Reading a minibinder's interface, one mutant at a time

The target is Peptidoglycan domain protein.

Target sequence: MANSSKLIPFILQWEGGFVNDPDDLGGATNKGITIGTFTEYKKRKGQKAPTVTDLKNISDAEWHDVFKSLYWDRWKADEIKSQAVANILVDWVWASGSHGIKRPQRLLGMKADGIVGKQTVTAVNAMDAATLFNMIKDDRAKFIDEICKARPKNEKYRKGWMNRINAIRYE

Starting binder sequence: MEVKEIVKKALEKKLSVEETADALSEYITEHKINSDAAENALYSIADGDIEDDDLEDALYRFEGYAIEYLEKR

A model of the two together, with the target as the first chain:
Amino acid sequence: MANSSKLIPFILQWEGGFVNDPDDLGGATNKGITIGTFTEYKKRKGQKAPTVTDLKNISDAEWHDVFKSLYWDRWKADEIKSQAVANILVDWVWASGSHGIKRPQRLLGMKADGIVGKQTVTAVNAMDAATLFNMIKDDRAKFIDEICKARPKNEKYRKGWMNRINAIRYE
Amino acid sequence: MEVKEIVKKALEKKLSVEETADALSEYITEHKINSDAAENALYSIADGDIEDDDLEDALYRFEGYAIEYLEKR
């Protein structure tokens, strides 16, 4: 079964450090986690709203729990058999939010409602892992093509966006 | 336009998601921002078919990473 800790180093290599602008506290961010996201995390835990200082001082364990609670668990990825499949699915949620659920659901022939239930996880686990991984990777590349066709100005970002996708390995 | 104003207008729905993506792309070009984190956050916004909660997160990620790049350059 897949483990969230194995994806974390990949996620962190693409993220920045702590940023705070005293004129816009809503933009405070650390390692890809915004103060708004951290507040949502605390709310789900029944805890007080965090300060910007709390975000600055976020421990590795708490960062991991935010990532698991708000991204990894959106896919129920602890129940996914293949680490590589879990990684590419969850990275897409991190990168694109609900696109990272709805587009894979369409690939699986499921209702693309953005809500991962038992049927979605069962369909993921029933398919050959290497085949599914490549289908997802190809669809992520197709999504980039769609973005660039809809807005030709995006073409200059294609290479950078593809670099992230290509860095995700089945291995 | 400053990145904070673009983000504020997008959150207030005074810019469409499409207009927001254009404004952020122009911001990158004008300020010569070379940040993987900012460009990856723009990826989340670029299609215009993004849910409100995902949009807010992507906007603040972009803002933070663009400011970080400019402050460290």

All structures and binding outcomes here are computed predictions, not measurements.

1. The starting design, our first reference, has no reliably modelled position on the target, so its contacts are unknown. Does changing Tyr60 to His, in helix 4, make the binder less effective? Prediction: no, about equally effective. The mutant cannot be placed reliably either, so the ring swap reveals little.

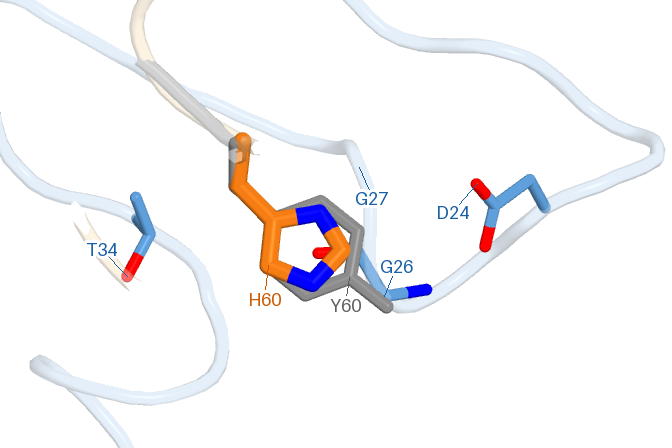
Tyr60 to His, with the old side chain gray, the new one orange, and target Asp24, Gly26, Gly27 and Thr34 blue. Each close-up shows one of several predicted models, with close polar atoms joined by dashes; a bond that most other predictions lack is treated as absent in the text.

2. Would Tyr60 to Lys plus Ile67 to Gln, both in helix 4 and without known contacts, make the binder worse or better? Prediction: worse. Placement remains uncertain, so contacts offer no explanation, though both substitutions reduce hydrophobic surface.

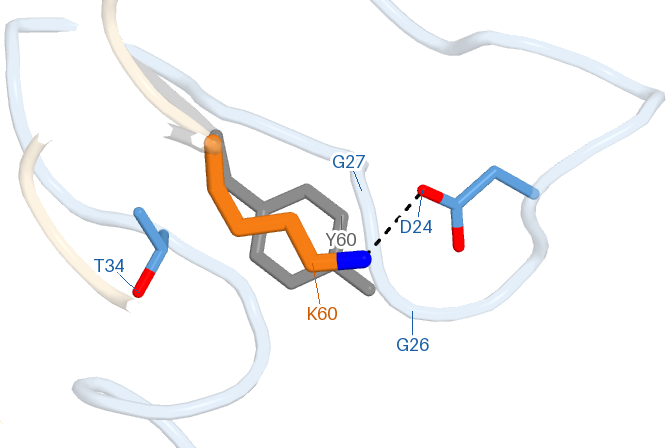
Tyr60 to Lys, with target Asp24, Gly26, Gly27 and Thr34.

3. How do Asp36 to Gln and Asp47 to Ser, at helix 3 positions with no assigned partners, alter the interaction? Prediction: it is greatly enhanced, and this mutant becomes the reference. Gln36 rests against target Trp14 and Gly160, hydrogen-bonding to the latter's backbone, while Ser47 meets target Phe143 and Ile147. Removing negative charges beside these nonpolar surfaces plausibly helps, though neither substitution can be credited alone.

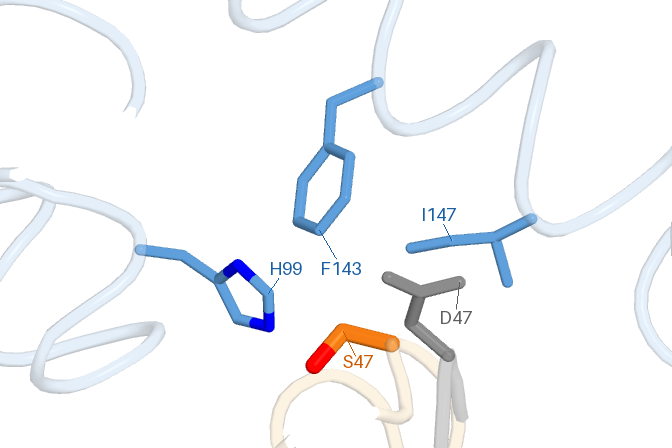
Asp47 to Ser, with target His99, Phe143 and Ile147.

4. Binder Lys4, in helix 1, forms salt bridges with target Asp21 and Asp23, while Glu26, in helix 2, grazes target Lys153. With Lys4 to Arg and Glu26 to Val, would binding suffer? Prediction: no, it holds steady, and the reference stays. Arg4 keeps the positive charge and the bridge to target Asp21. Val26 has no lasting contact, suggesting a peripheral position.

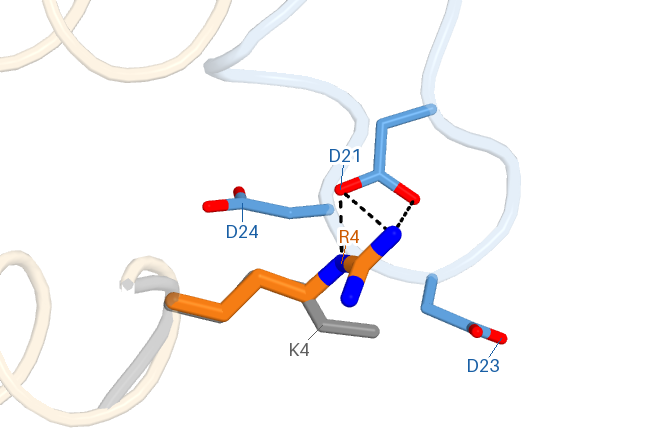
Lys4 to Arg, with target Asp21, Asp23 and Asp24.

5. In binder helix 3, Glu39 lies against target Tyr157, and Tyr43 contacts target Ala95, Phe143, Ile144, Ile147 and Trp161. Is binding lost with Glu39 to Tyr and Tyr43 to Ala? Prediction: yes, it declines. Tyr39 keeps the old contacts, but Ala43 reaches only target Trp161. Uncovering that hydrophobic patch is the likely cost, although the substitutions are not separated.

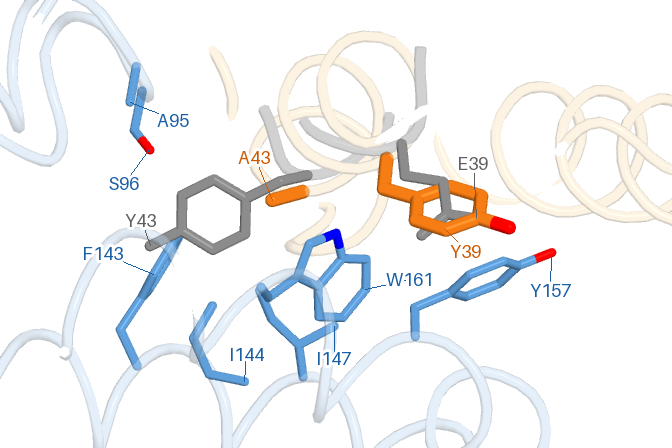
Tyr43 to Ala and Glu39 to Tyr, with target Phe143, Ile147, Tyr157 and Trp161.

6. Besides touching target Tyr157, binder Glu39 makes a backbone hydrogen bond to target Trp161. Does Glu39 to Lys sacrifice binding strength? Prediction: no, strength is preserved, and the reference is unchanged. Lys39 has no persistent partner, so the glutamate's charge and contacts appear dispensable.

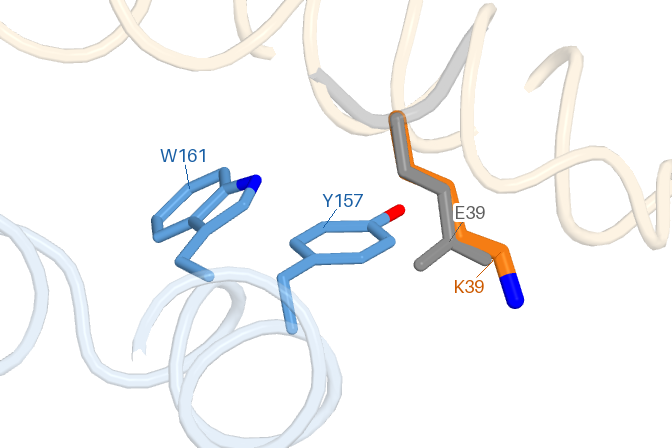
Glu39 to Lys, with target Tyr157 and Trp161.

7. Binder Tyr43 covers the target's hydrophobic patch. Does Tyr43 to Phe make the binder less effective? Prediction: no, about equally effective, so tyrosine stays. Phe43 still contacts target Phe143, Ile144, Ile147 and Trp161, though not Ala95. The hydroxyl seems to add little.

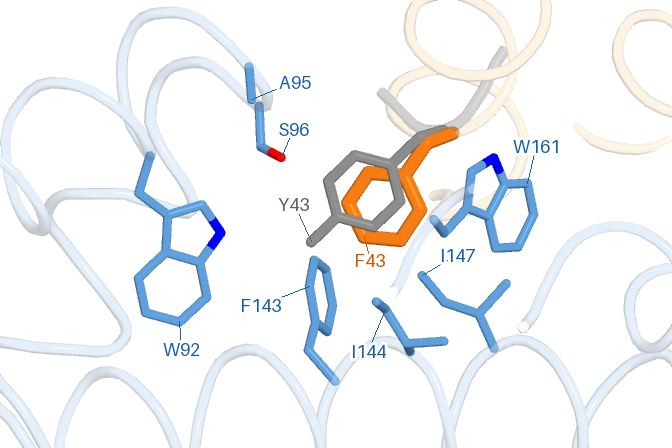
Tyr43 to Phe, with target Ala95, Phe143, Ile144, Ile147 and Trp161.

8. Binder Ser47 touches target Phe143 and Ile147. Arg61, in helix 4, hydrogen-bonds to target Tyr71 and the backbones of target Gly32 and Trp94. Would Ser47 to Asp plus Arg61 to Val make binding worse or better? Prediction: far worse. The binder no longer has a dependable modelled position. Returning a charge to a hydrophobic surface and removing arginine's hydrogen bonds could both contribute.

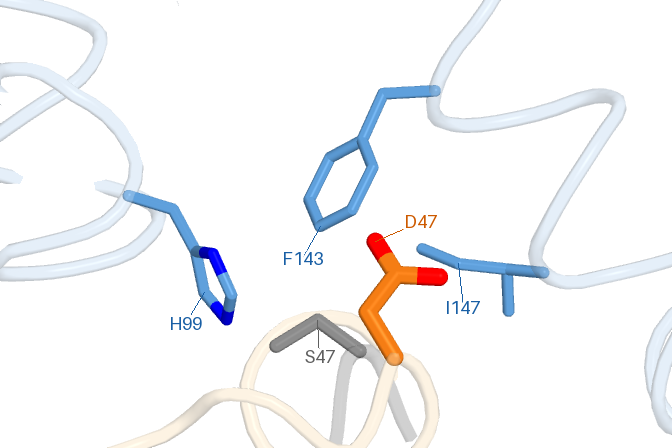
Ser47 to Asp, overlaid on the reference's pose, with target His99, Phe143 and Ile147.

9. Binder Gln36 bonds to the backbone of target Gly160, and loop residue Glu51 pairs with target Lys102. How do Gln36 to Glu and Glu51 to His alter the interaction? Prediction: it is diminished. Glu36 retains only target Trp14, and His51 finds no stable partner. Either loss may matter: glutamate lacks glutamine's hydrogen-bond donor, and histidine lacks the negative charge for the salt bridge.

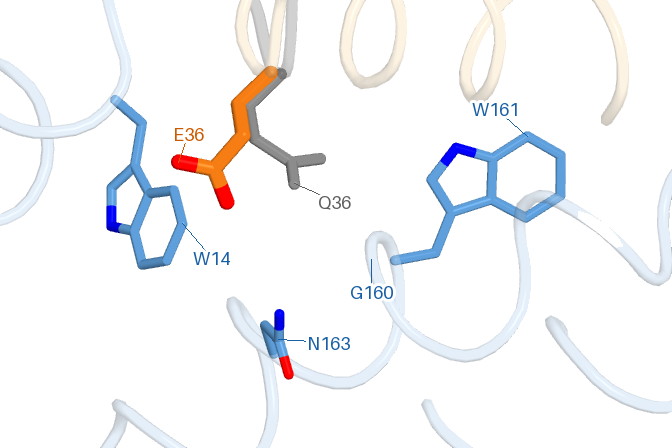
Gln36 to Glu, with target Trp14, Gly160, Trp161 and Asn163.

10. Binder Asn40, in helix 3, only brushes target Trp14, Gly160, Trp161 and Arg164. With Asn40 to Leu, would binding suffer? Prediction: no, it holds steady, and the reference stays. Leu40 settles against target Ala95 and Arg164, but binder Gln36 loses its hold on target Gly160. Gains and losses may cancel.

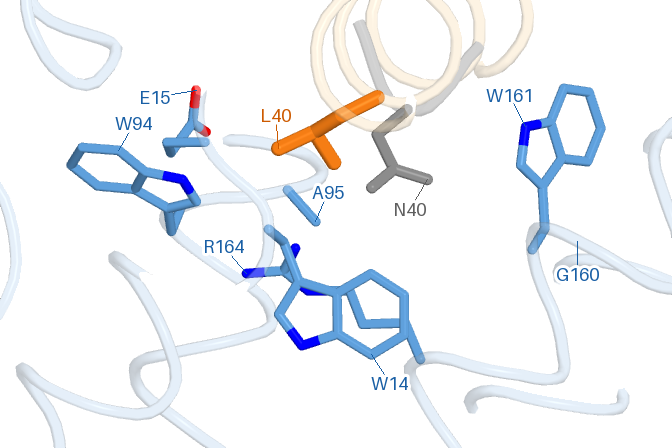
Asn40 to Leu, with target Trp14, Ala95, Gly160, Trp161 and Arg164.

11. Binder Tyr43 spreads its ring between target Ala95 and the hydrophobic patch. Is binding lost with Tyr43 to Leu? Prediction: no, there is a large gain, and this mutant becomes the reference. Leu43 contacts target Ile144, Ile147 and Trp161. Nearby, binder Leu42 reaches target Trp161, and binder Gln36 adds a hydrogen bond to target Asn163. Leucine may let the helix seat better than either aromatic ring does, while supplying bulk that alanine lacks.

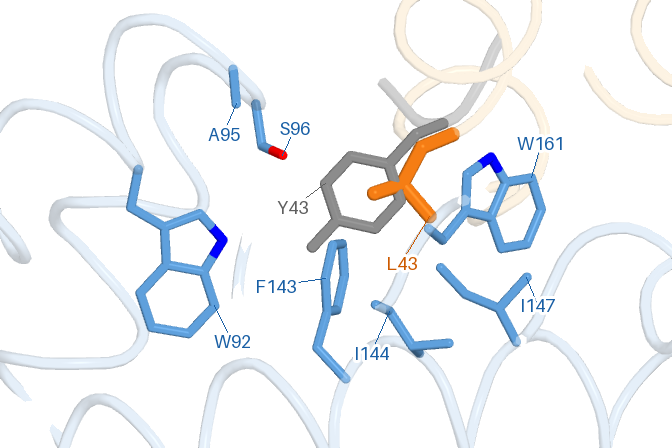
Tyr43 to Leu, with target Phe143, Ile144, Ile147 and Trp161.

12. In binder helix 4, Asp54 hydrogen-bonds to target Ser98, and Arg61 to target Gly32, Tyr71 and Trp94. Do Asp54 to Gln and Arg61 to Phe sacrifice binding strength? Prediction: yes, a great deal. Gln54 merely skims target Ser96 and Gly97, while Phe61 lies against target Thr29, Gly32, Ile33 and Thr34. The new packing apparently cannot replace the hydrogen bonds lost at both positions.

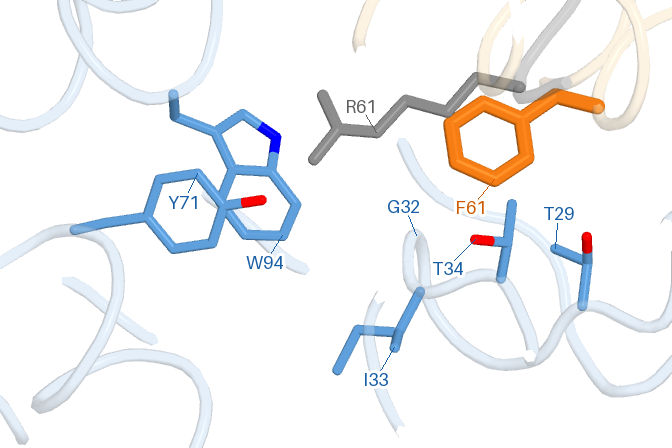
Arg61 to Phe, with target Thr29, Gly32, Thr34, Tyr71 and Trp94.

13. Binder Asn40 sits loosely by target Trp161 and Arg164, and Gly64, in helix 4, just reaches target Val19. Do Asn40 to Met and Gly64 to Lys make the binder less effective? Prediction: yes, far less. Met40 presses against target Trp161 and Arg164, and Lys64 against target Val19, Gly27 and Thr29, but binder Gln36 loses its hydrogen bonds. The longer side chains may wedge the binder out of register despite adding contacts.

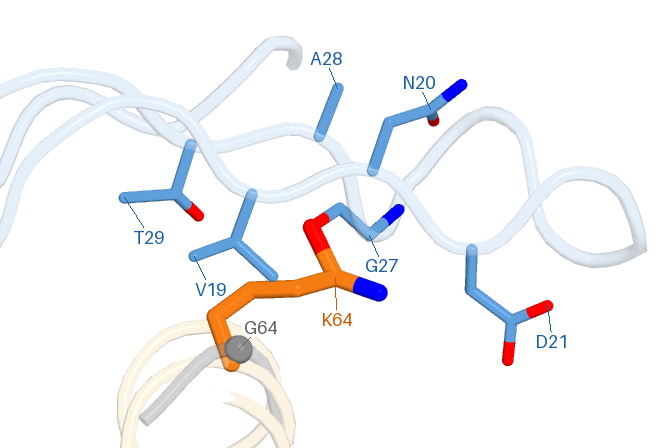
Gly64 to Lys, with target Val19, Gly27 and Thr29.

14. Binder Gln36 hydrogen-bonds to target Gly160 and Asn163, and loop residue Asp49 makes a backbone hydrogen bond to target His99. Would Gln36 to Ile plus Asp49 to Gly make binding worse or better? Prediction: worse. Ile36 still touches target Trp14 and Gly160, but its side chain cannot hydrogen-bond. Gly49 only grazes target Ser98 and His99. Lost polar contacts and a floppier loop are both plausible causes.

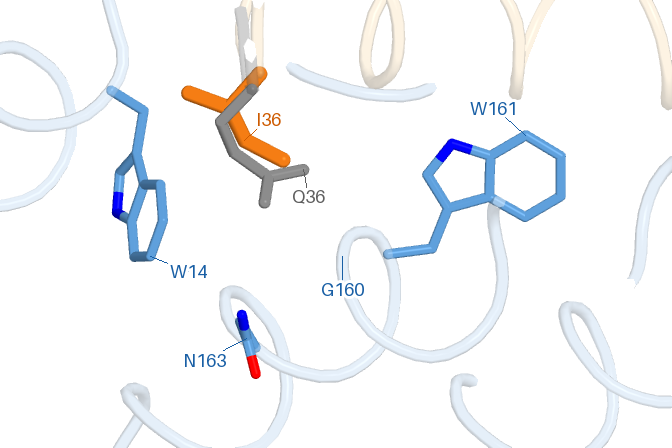
Gln36 to Ile, with target Trp14, Gly160, Trp161 and Asn163.

15. Binder Ser44, in helix 3, rests on target Ser96, while Ala58, in helix 4, has no regular partner. How do Ser44 to Pro and Ala58 to Met alter the interaction? Prediction: it is enhanced, and this mutant becomes the reference. Pro44 keeps the same contact, Met58 lightly touches target Trp94 through Gly97, and binder Leu43 gains target Phe143. Proline often strains a helix, but the pair may subtly improve the fit. The contacts do not show which substitution helps.

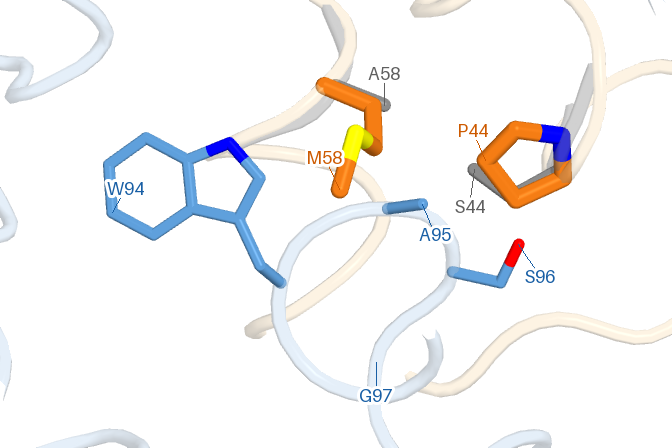
Ser44 to Pro and Ala58 to Met, with target Trp94, Ala95, Ser96 and Gly97.

16. Binder Glu39 contacts target Tyr157 and Trp161, and Asp57, in helix 4, hydrogen-bonds to target Thr34, Thr37 and Tyr71. With Glu39 to Arg and Asp57 to Asn, would binding suffer? Prediction: no, it holds steady, and neither is carried forward. Arg39 keeps the old contacts, and Asn57 still bonds to both threonines, suggesting that neither negative charge is essential.

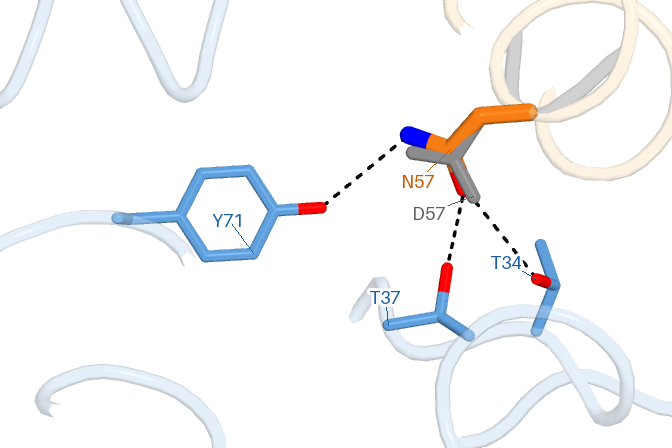
Asp57 to Asn, with target Thr34, Thr37 and Tyr71.

17. Binder Glu39 leans on target Tyr157 and bonds to target Trp161. Is binding lost with Glu39 to Gln? Prediction: no, it is preserved, and the reference stands. Gln39 keeps both contacts, probably because its shape is similar and the hydrogen bond uses the binder's backbone.

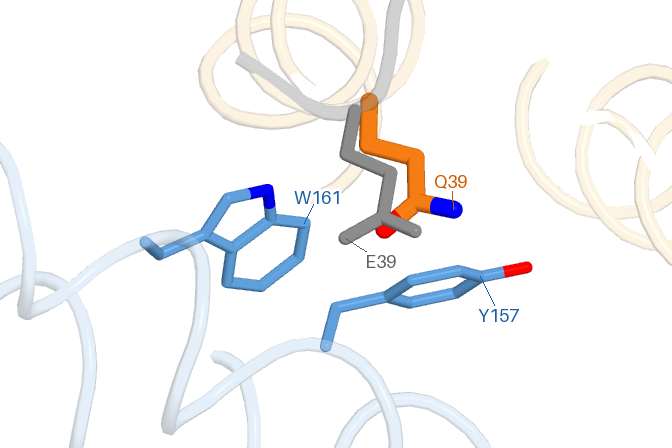
Glu39 to Gln, with target Tyr157 and Trp161.

18. Binder Glu18, in helix 2, makes glancing contact with target Arg151, and binder Glu39 adjoins target Tyr157. Do Glu18 to Trp and Glu39 to Val sacrifice binding strength? Prediction: no, strength is preserved, and the reference remains. Trp18 lies against target Arg151, and Val39 against target Tyr157 and Trp161. Extra hydrophobic contact here seems to bring no net benefit.

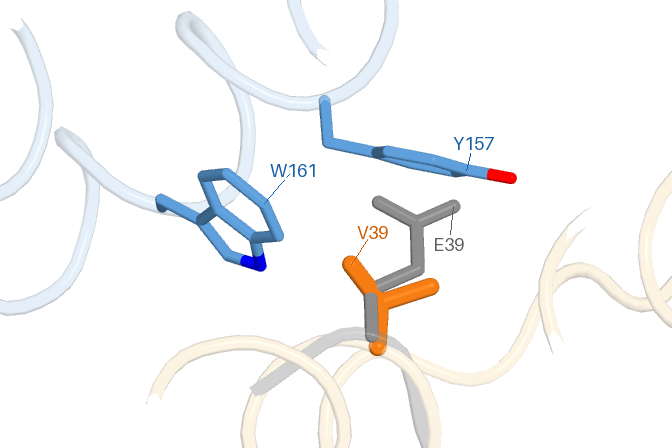
Glu39 to Val, with target Tyr157 and Trp161.

The best design overall is mutant 15, which carries Asp36 to Gln, Tyr43 to Leu, Ser44 to Pro, Asp47 to Ser and Ala58 to Met. It has a confidently modelled interface and is predicted to bind far better than the start.

Final binder sequence: MEVKEIVKKALEKKLSVEETADALSEYITEHKINSQAAENALLPIASGDIEDDDLEDMLYRFEGYAIEYLEKR

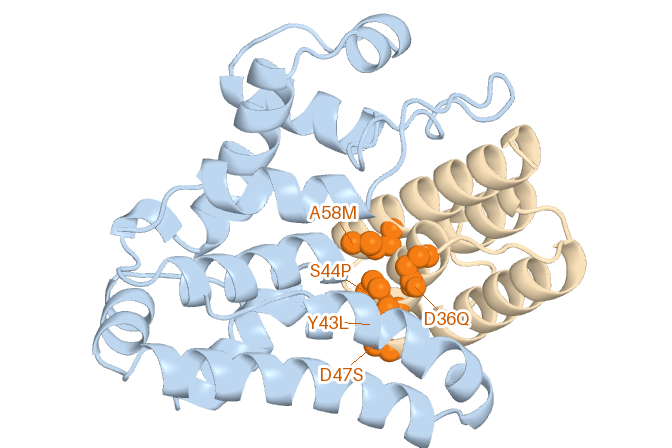
The final complex, with the target pale blue, the binder pale orange, and side chains that differ from the start as orange spheres.

So what does this target want from a binder? On helix 3, the predictions favor leucine over an aromatic ring at position 43, facing target Phe143, Ile144, Ile147 and Trp161. They also favor a small, neutral serine at 47 together with glutamine at 36, which can hydrogen-bond to target Gly160 and Asn163. Binder Pro44 and Met58 are favored as a pair.

On helix 4, the predictions favor keeping the polar network, with Asp54 bonding to target Ser98 and Arg61 to target Gly32, Tyr71 and Trp94. Binder position 39, by contrast, accepts charged, polar and hydrophobic side chains.

The changes to avoid all come from paired substitutions, so individual blame is uncertain. The predictions disfavor binders that put acids at 36 or 47, shrink 43 to alanine, remove the hydrogen bonds at 36, 54 and 61, give up the loop contacts at 49 and 51, replace Tyr60 and Ile67 with lysine and glutamine, or crowd 40 and 64 together with long side chains.